The target was a transcriptional regulator with this sequence: MPDDQRKVFLDNLVSGTAAHLPLAPGIKVSALHAGDRPGLALQVAREALQTGQLQRVLELRCEHALAFDGCFVYLDAQYALVIWHALPASNSALDKILSRMLSLAGLQALDTSSIR

The starting binder was a nanobody, numbered sequentially along its chain: QVQLQESGGGLVQPGGSLRLSCAASGFTFSDYFMYWVRQAPEKGLEWVSTIDPKRGETYYKDSVKGRFTVSRDNAKNTLYLQMNSLKPEDAAQYYCARPEDRHGLFGEFAYRGQGTQVTVSS

The predicted pose of the binder on its target:
């Protein structure tokens, strides 16, 4: 029941409970603070990056800036690709933000949202 | 204050080469990923290339891979773009850009220069 796991994860983020959601080997979604700002992070381990994936993320984020507004893209200390977004004011926006992050990363096949 | 100044543009025939430079000041250049982006008339901003501050890894848009080379000289606070085998499609205003955050690949471009024009004759 993949959509149940996603719903539970998103509910745990809202309640402030520590949580993560594995999507595939080396690919997960988790709670991550940027300083004092709580947020949602999609993480792709260096070993899980596909050829051209990072280049495509850079292209999309630059050329479609309005569609991905609020998504921050960086490499962490282990050179994993991270797409981070601050937690929104409403729970209904969390699910859409996760789908947007997956789309930016080219990981639409892992998106279990019915809206996506 | 952060300043970025591009130079080295000009008019070139198809198949020709140009080397762009970007002089940076007002920040610790060696801490930041740096970008080349371009804009042709009546078109949106297009990402061209990115270079890692620490490992020197480079990333290119597919259409310029093999023809363009990004490099940096951290001692001179300068970013470079060597453009070979230039095509009419490469004609644009070229900008260097710095992201808002250290170690960041991309958010909004926080800073870019006034740009330098590359024109490829028909």
């Amino acid at each position: 029941m993949p959509d149940d796991q996603r719903k539970v994860f998103l509910d745990n983020l809202v309640s402030g409970t520590a949580a993560h959601l594995p999507l595939a080997p080396g690919i997960k979604v988790s709670a991550l603070h940027a300083g004092d700002r709580p947020g949602l992070a999609l993480q792709v381990a260096r070993e899980a990056l596909q050829t051209g994936q990072l280049q495509r993320v850079l292209e999309l984020r630059c050329e479609h800036a309005l569609a991905f507004d609020g998504c921050f893209v960086y490499l962490d200390a282990q050179y994993a690709l991270v797409i981070w977004h601050a937690l929104p004011a409403s729970n209904s926006a969390l699910d859409k933000i996760l789908s947007r992050m997956l789309s930016l990363a080219g990981l639409q096949a892992l998106d279990t949202s019915s809206i996506r | 204050q952060v300043q970025l100044q591009e130079s080295g543009g000009g008019l070139v025939q198809p198949g020709g080469s140009l080397r762009l430079s970007c002089a940076a000041s007002g920040f610790t250049f060696s801490d930041y990923f740096m970008y080349w982006v371009r804009q042709a008339p009546e078109k949106g901003l297009e990402w061209v290339s990115t270079i890692d501050p620490k490992r020197g890894e480079t990333y290119y848009k597919d259409s310029v891979k093999g023809r363009f080379t990004v490099s940096r000289d951290n001692a001179k606070n300068t970013l470079y773009l060597q453009m070979n085998s230039l095509k009419p499609e490469d004609a644009a205003q070229y900008y260097c850009a710095r992201p808002e955050d250290r170690h960041g690949l991309f958010g909004e471009f926080a800073y870019r220069g006034q740009g330098t024009q590359v024109t490829v004759s028909s």

All structures and binding effects described here were predicted by computation, and none was measured in a laboratory.

The first mutant had isoleucine in place of Leu105, a residue of the binder's CDR3 loop that lay against target Leu58 and Val73 and shared a backbone hydrogen bond with Val73. It ranked about the same as the starting design, which remained the parent, the design to build on and compare against. Isoleucine kept that bond and touched target Leu54, Leu58, Tyr74 and Leu75, while binder Trp47 lost a backbone hydrogen bond to target Glu63. The gains and losses may have cancelled.

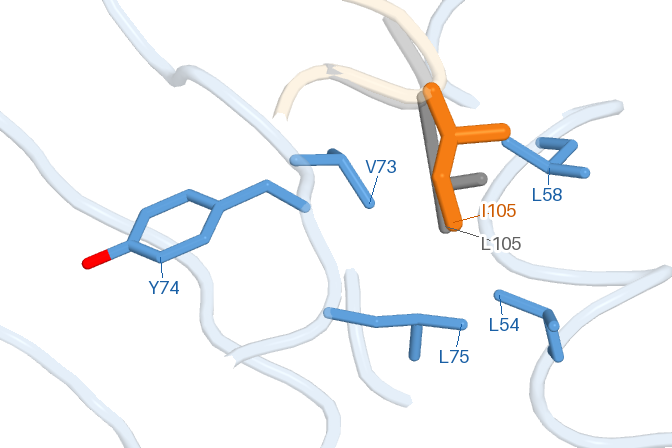
Isoleucine (orange) is shown in place of binder Leu105 (gray), with target Leu54, Leu58, Val73, Tyr74 and Leu75 in blue. Throughout, dashed lines are the polar contacts of just the one model drawn; the text counts only contacts that most of the models share.

Tryptophan was next tried in place of Phe33, in CDR1, where the original ring rested on target Leu75. The modelled interaction was essentially unchanged, and the parent was kept. Tryptophan touched the same leucine, and binder Trp47 again lost its bond to target Glu63. The larger ring apparently found nothing more to cover.

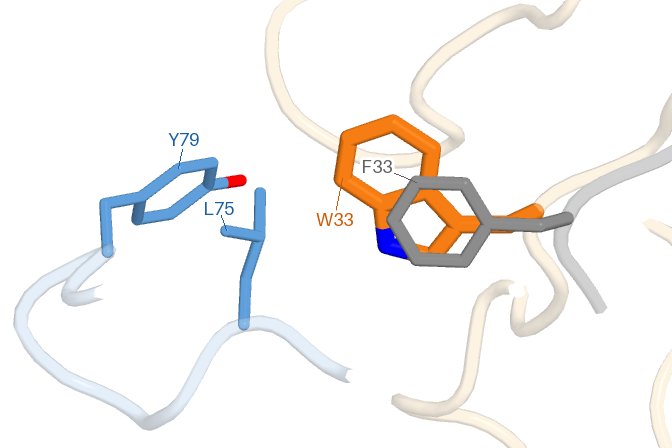
Tryptophan in place of binder Phe33 appears beside target Leu75 and Tyr79.

Another mutant carried proline in place of Thr50, a CDR2 residue that only grazed target Leu58. It was a far poorer predicted binder and was dropped. No reliable bound arrangement emerged. Proline restricts the backbone and lacks an amide hydrogen, so it may have distorted the strand leading into CDR2.

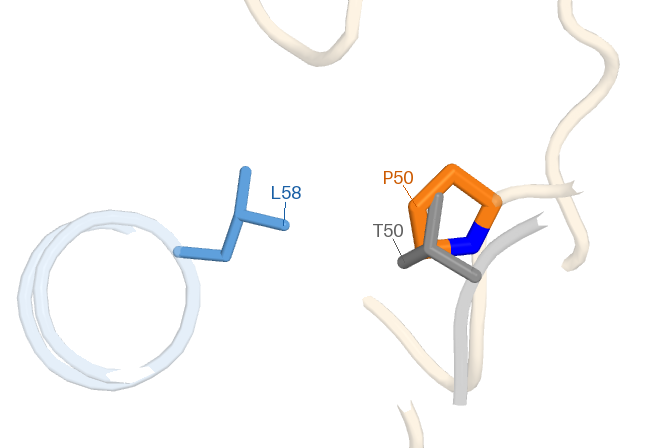
Proline in place of binder Thr50 is drawn with target Leu58.

Three CDR3 replacements came together: threonine in place of His103, alanine in place of Gly104 and isoleucine in place of Leu105. On the target, the histidine had brushed Tyr74 and Leu75, the glycine had brushed Val73 and Tyr74, and the leucine had pressed against Leu58 and Val73. The mutant ranked level with the parent and was not adopted. Thr103 met target Tyr74 and formed a backbone hydrogen bond with Leu75, Ala104 still made only glancing contact, and Ile105 touched target Leu58, Tyr74 and Leu75. In this combination, an extra hydrogen bond brought no evident benefit.

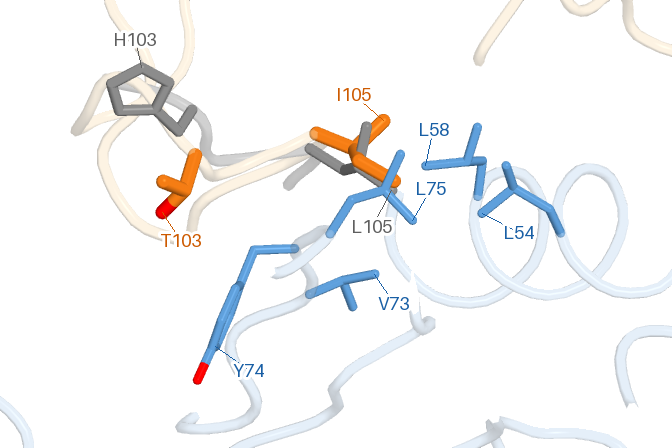
Isoleucine and threonine in place of binder Leu105 and His103 are shown with target Leu58, Val73, Tyr74 and Leu75.

The next mutant combined lysine in place of Asp52, glutamine in place of Glu57 and phenylalanine in place of Leu105. These binder residues had supplied, respectively, a hydrogen bond to target Tyr79, a salt bridge to Arg46, and packing against Leu58 and Val73. By the model, the mutant was much less likely to bind, so the parent stood. Its position on the target was uncertain. Removing two negative charges and adding a positive one near target Arg46 was plausibly unfavorable, although the phenylalanine could also have contributed.

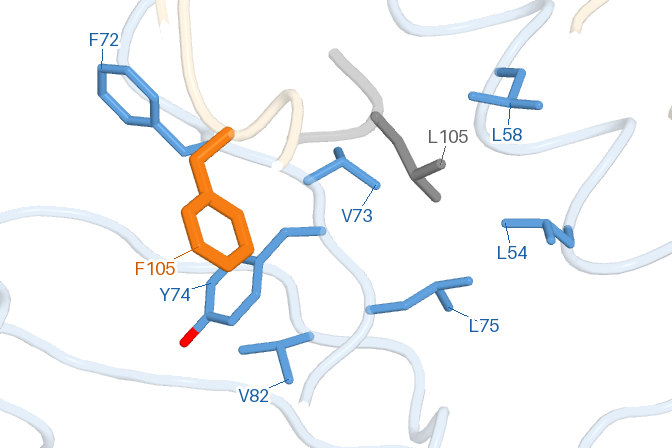
Phenylalanine in place of binder Leu105 is overlaid on the parent's pose, among target residues including Leu58, Val73 and Leu75.

Glutamate in place of Arg102, tyrosine in place of His103 and isoleucine in place of Leu105 were then combined in CDR3. The arginine had no lasting target contact, the histidine skimmed target Tyr74 and Leu75, and the leucine sat on Leu58 and Val73. This mutant ranked worse and was set aside. It could not be placed with confidence. Since isoleucine alone had been neutral, suspicion fell on the charge reversal, the tyrosine or the combination.

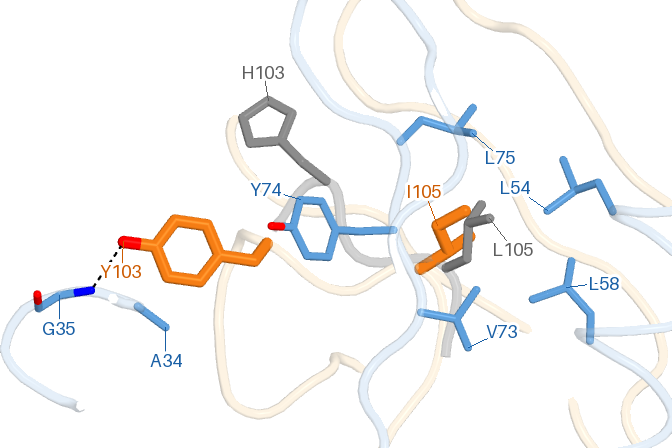
Isoleucine and tyrosine in place of binder Leu105 and His103 appear with target residues including Leu58, Tyr74 and Leu75.

A further mutant had phenylalanine in place of Asp52, tyrosine in place of Leu105 and tryptophan in place of Glu108. The aspartate had hydrogen-bonded to target Tyr79, the leucine had touched Leu58 and Val73, and the glutamate had lain near the similarly charged Asp69. Predicted binding hardly moved, and the parent stayed. On the target, the new phenylalanine covered Leu54, Leu58 and Leu75, the tyrosine met Leu58, Arg61 and Cys62, and the tryptophan reached Ala65. Binder residues 105 and 106 both lost their backbone hydrogen bonds to target Val73, which may have offset the new packing.

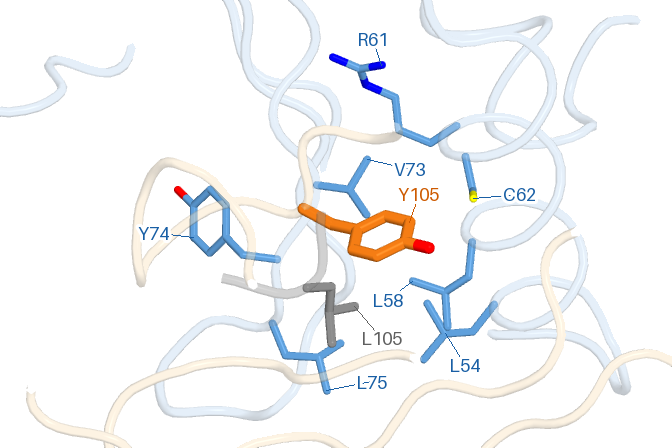
Tyrosine in place of binder Leu105 is shown with target residues including Leu58, Arg61, Cys62 and Val73.

Serine in place of Tyr59, lysine in place of Leu105 and serine in place of Phe106 followed. All three original side chains touched target Leu58, with the tyrosine also reaching Leu54, the leucine Val73, and the phenylalanine Arg61 and Cys62. The modelled interaction became far weaker, and the mutant was discarded. No dependable complex was obtained, but small polar or charged side chains probably made poor partners for the nonpolar surface around target Leu58.

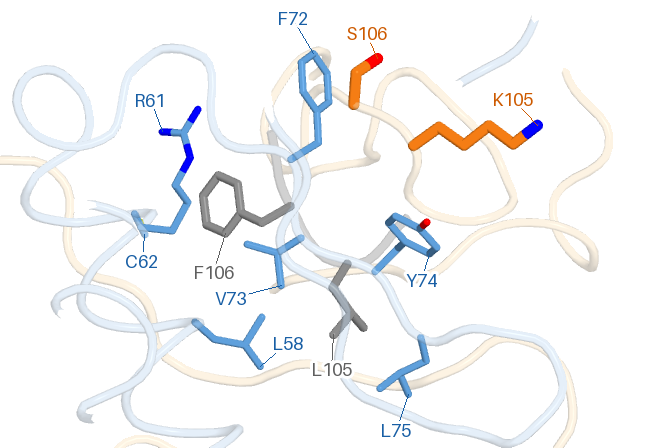
Serine and lysine in place of binder Phe106 and Leu105 are overlaid on the parent's pose, with target Leu58, Arg61, Cys62 and Val73.

Tryptophan was then put in place of Tyr59, the CDR2 residue lying against target Leu54 and Leu58. The result was a comparable predicted binder, which was not carried forward. The new ring kept target Leu54 and exchanged Leu58 for Gln55, suggesting that either aromatic residue could serve.

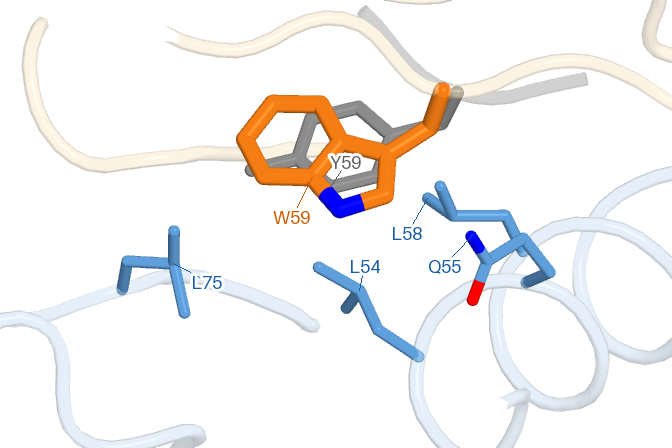
Tryptophan in place of binder Tyr59 is drawn with target Leu54, Gln55, Leu58 and Leu75.

Also in CDR2, methionine was tested in place of Arg55, which leaned on target Tyr79 close to the positive charge of Arg46. The ranking stayed about the same, as did the choice of parent. Methionine preserved the tyrosine contact and removed the pairing of like charges, so that repulsion had probably cost little.

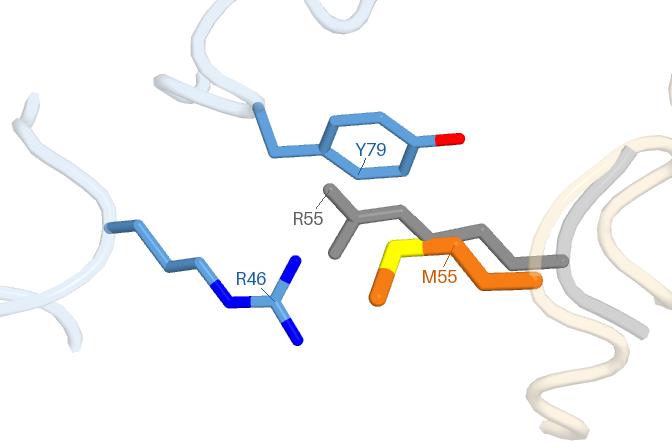
Methionine in place of binder Arg55 appears with target Arg46 and Tyr79.

The next replacement was serine in place of Glu108, the CDR3 residue near target Asp69. By the model, binding was about as likely as before, and the parent was retained. Serine made only faint contact with target Arg61. Here too, relieving a repulsion without adding packing seemed to achieve little.

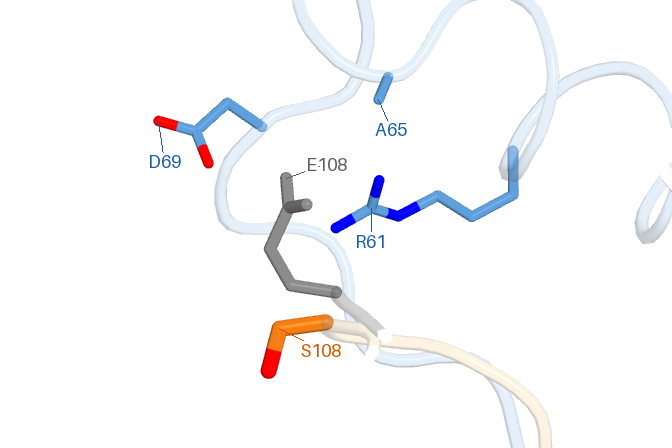
Serine in place of binder Glu108 is shown with target Arg61, Ala65 and Asp69.

Another mutant had tryptophan in place of Phe106, which contacted target Leu58, Arg61 and Cys62 and shared a backbone hydrogen bond with Val73. It ranked alongside the parent and did not displace it. Tryptophan kept all of these except Leu58, while binder Leu105 lost both its packing and its bond to target Val73. The contacts did not explain why those losses were tolerated.

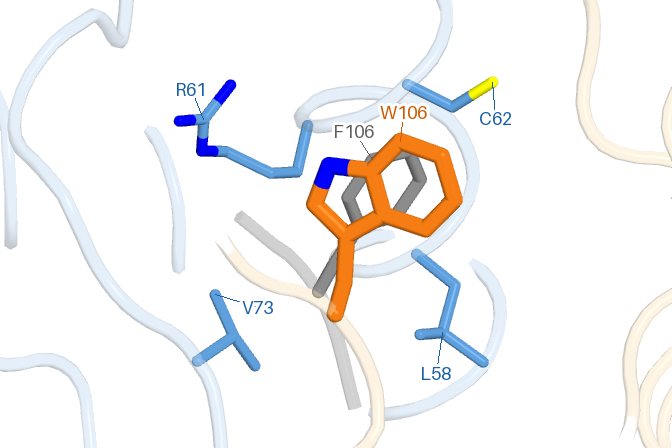
Tryptophan in place of binder Phe106 is drawn with target Leu58, Arg61, Cys62 and Val73.

Leucine was then tried in place of Gly104, which had scarcely reached target Val73 and Tyr74. This mutant was a far better predicted binder and became the parent. Leu104 lay against the rings of target Phe72 and Tyr74. It probably covered aromatic surface that glycine had left open, and it may also have made CDR3 less flexible.

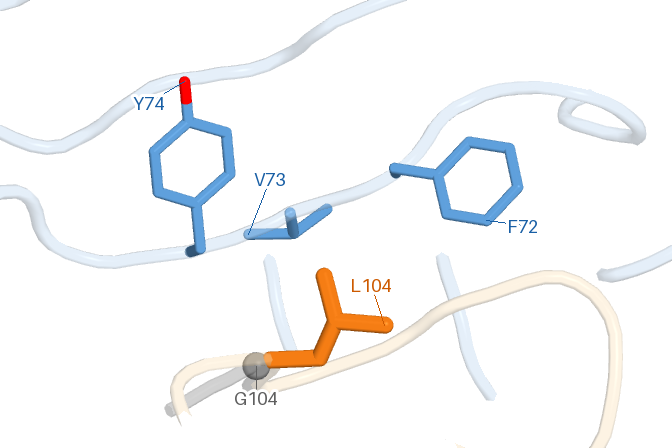
Leucine in place of binder Gly104 appears with target Phe72, Val73 and Tyr74.

That parent received threonine in place of Pro53, serine in place of Leu104 and leucine in place of Ala110. Of the old residues, only Leu104 had steady contacts, with target Phe72 and Tyr74. The modelled interaction remained about as strong, and the parent was kept. Ser104 merely brushed target Val73 and Tyr74, while target Cys62 gained binder Tyr35, lost binder Leu45 and was lightly touched by the new Leu110. The accompanying replacements may have compensated for the lost packing, or part of leucine's benefit may have come simply from removing glycine.

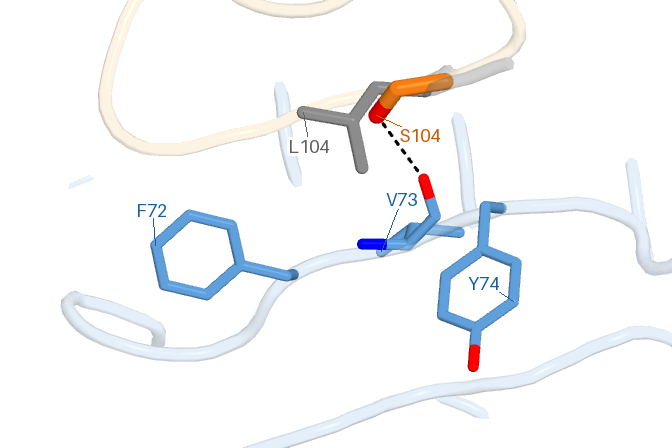
Serine in place of binder Leu104 is shown with target Phe72, Val73 and Tyr74.

Tryptophan was next tested alone in place of Glu108, which in this parent rested on target Phe72. The mutant was predicted to bind more weakly and was dropped. Tryptophan lay against target Cys62 and Ala65 instead. Among other shifts, binder Gly107 lost a backbone hydrogen bond to target Arg61, and binder Phe106 lost its packing with target Val73. The bulky ring may have pulled the loop out of a favorable position.

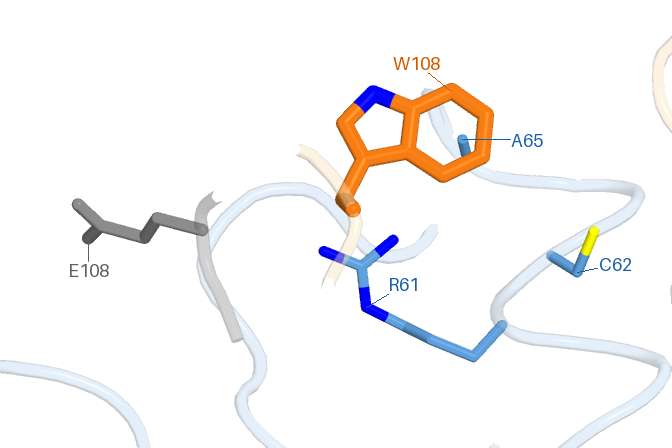
Tryptophan in place of binder Glu108 is drawn with target Arg61, Cys62 and Ala65, with the parent overlaid on the mutant's pose.

Isoleucine in place of Leu105 was tried again, the leucine now touching target Leu58, Val73, Tyr74 and Leu75. The mutant ranked better and became the parent. Isoleucine contacted target Leu58 and Tyr74 and kept the backbone bond to Val73, while binder Arg55 settled against target Tyr79, near Arg46. These contacts gave no clear explanation. Because the same replacement had been neutral in the starting design, its value seemed to depend on the neighboring Leu104.

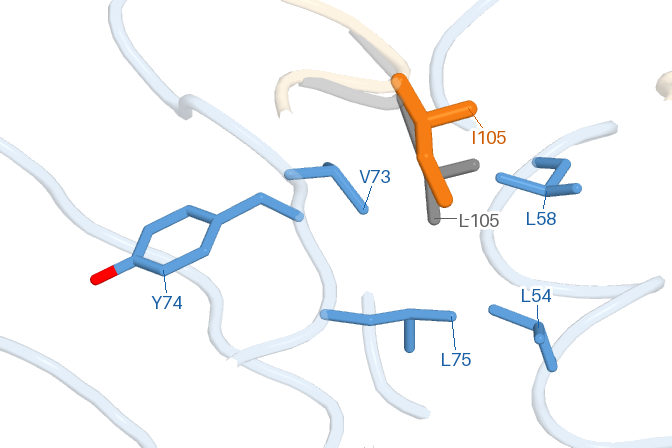
Isoleucine in place of binder Leu105 appears with target Leu54, Leu58, Val73, Tyr74 and Leu75.

The following mutant carried serine in place of Asp101, methionine in place of Phe106 and proline in place of Glu108. The aspartate had no stable contact, the phenylalanine touched target Leu58, Arg61, Cys62 and Val73, and the glutamate touched Phe72. The modelled interaction grew stronger, and all three replacements were carried forward. Ser101 remained without a steady partner, Met106 held target Leu58, Arg61 and Cys62 along with the backbone bond to Val73, and Pro108 met target Gly70 and Phe72. Binder Leu104 and Ile105 gained packing with target Val73, although Leu104 left target Tyr74 and binder Tyr59 left target Leu58. Proline may have steadied the loop while flexible methionine fitted against the target helix, but no replacement could be credited alone.

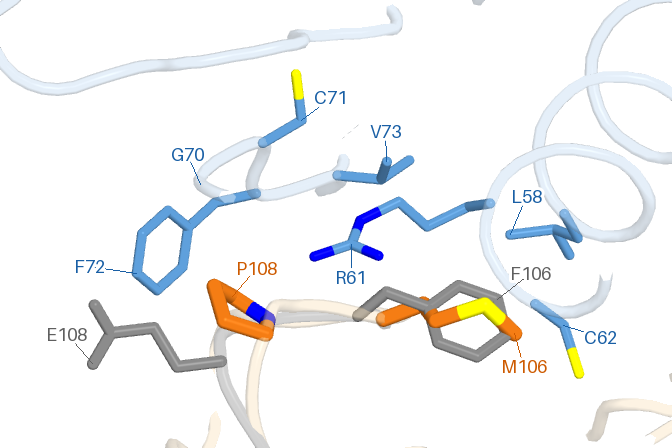
Methionine and proline in place of binder Phe106 and Glu108 are shown with target residues including Leu58, Arg61, Cys62, Gly70 and Phe72.

Leucine in place of Arg55, aspartate in place of Tyr59 and tyrosine in place of Ile105 were then combined. On the target, the arginine had touched Tyr79, the original tyrosine Leu54 and Gln55, and the isoleucine Leu54, Leu58, Val73, Tyr74 and Leu75. The mutant ranked far worse and was not kept. No trustworthy binding geometry was found. Burying aspartate near target Leu54 was a plausible cause, since losing Arg55 and introducing Tyr105 had each been tolerated earlier, though in other backgrounds.

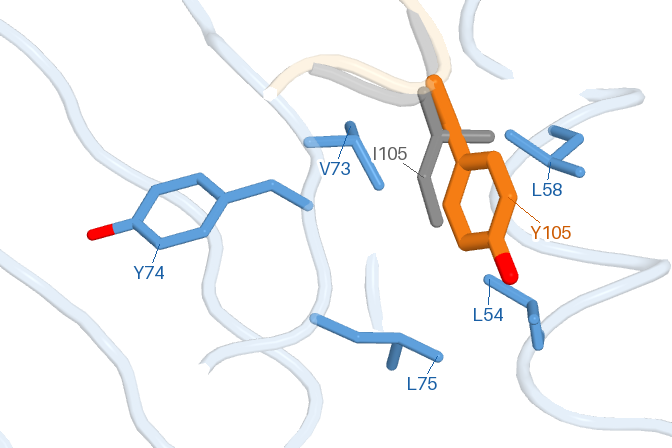
Tyrosine in place of binder Ile105 is drawn with target Leu54, Leu58, Val73, Tyr74 and Leu75.

The best design overall thus differed from the start by Ser101, Leu104, Ile105, Met106 and Pro108, all in CDR3. It was a far better predicted binder than the starting nanobody, and its interface was modelled with confidence.

Its sequence was: QVQLQESGGGLVQPGGSLRLSCAASGFTFSDYFMYWVRQAPEKGLEWVSTIDPKRGETYYKDSVKGRFTVSRDNAKNTLYLQMNSLKPEDAAQYYCARPESRHLIMGPFAYRGQGTQVTVSS

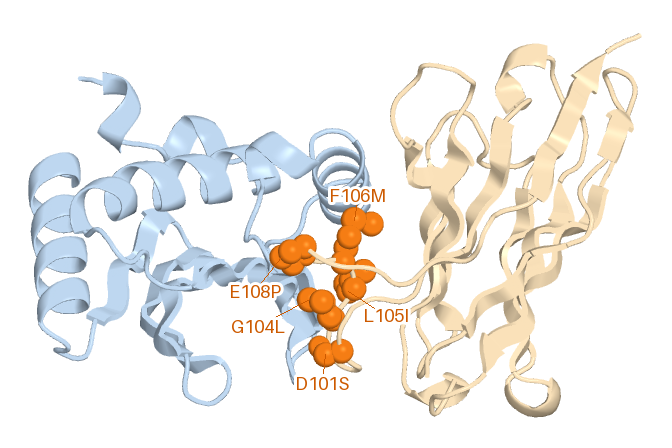
The final complex is shown with the target in pale blue, the binder in pale orange and the side chains that differ from the start as orange spheres.

Taken together, the predictions favored a nonpolar stretch of CDR3 spanning the target's Phe72 to Leu75 strand and the helix bearing Leu58, with binder positions 105 and 106 hydrogen-bonded through the backbone to target Val73. Leucine at binder position 104, against target Phe72, gave the largest gain from a single replacement, although serine was tolerated there alongside other changes. With that leucine present, isoleucine was preferred at 105. Position 106 accepted large nonpolar side chains, and methionine there, with proline at 108 and serine at 101, formed a favored combination.

Outside CDR3, the best model relied on framework Trp47 against the target helix, Lys61 in salt bridges with target Glu59 and Glu63, and an aromatic residue at binder position 59 beside target Leu54, although Trp47 and Lys61 were never varied. Merely removing like charges brought no predicted gain. The predictions disfavored proline at binder position 50, tryptophan at 108 once Leu104 was present, and combinations that stripped the acidic residues from 52 and 57 or put small polar or charged side chains at 59, 105 and 106.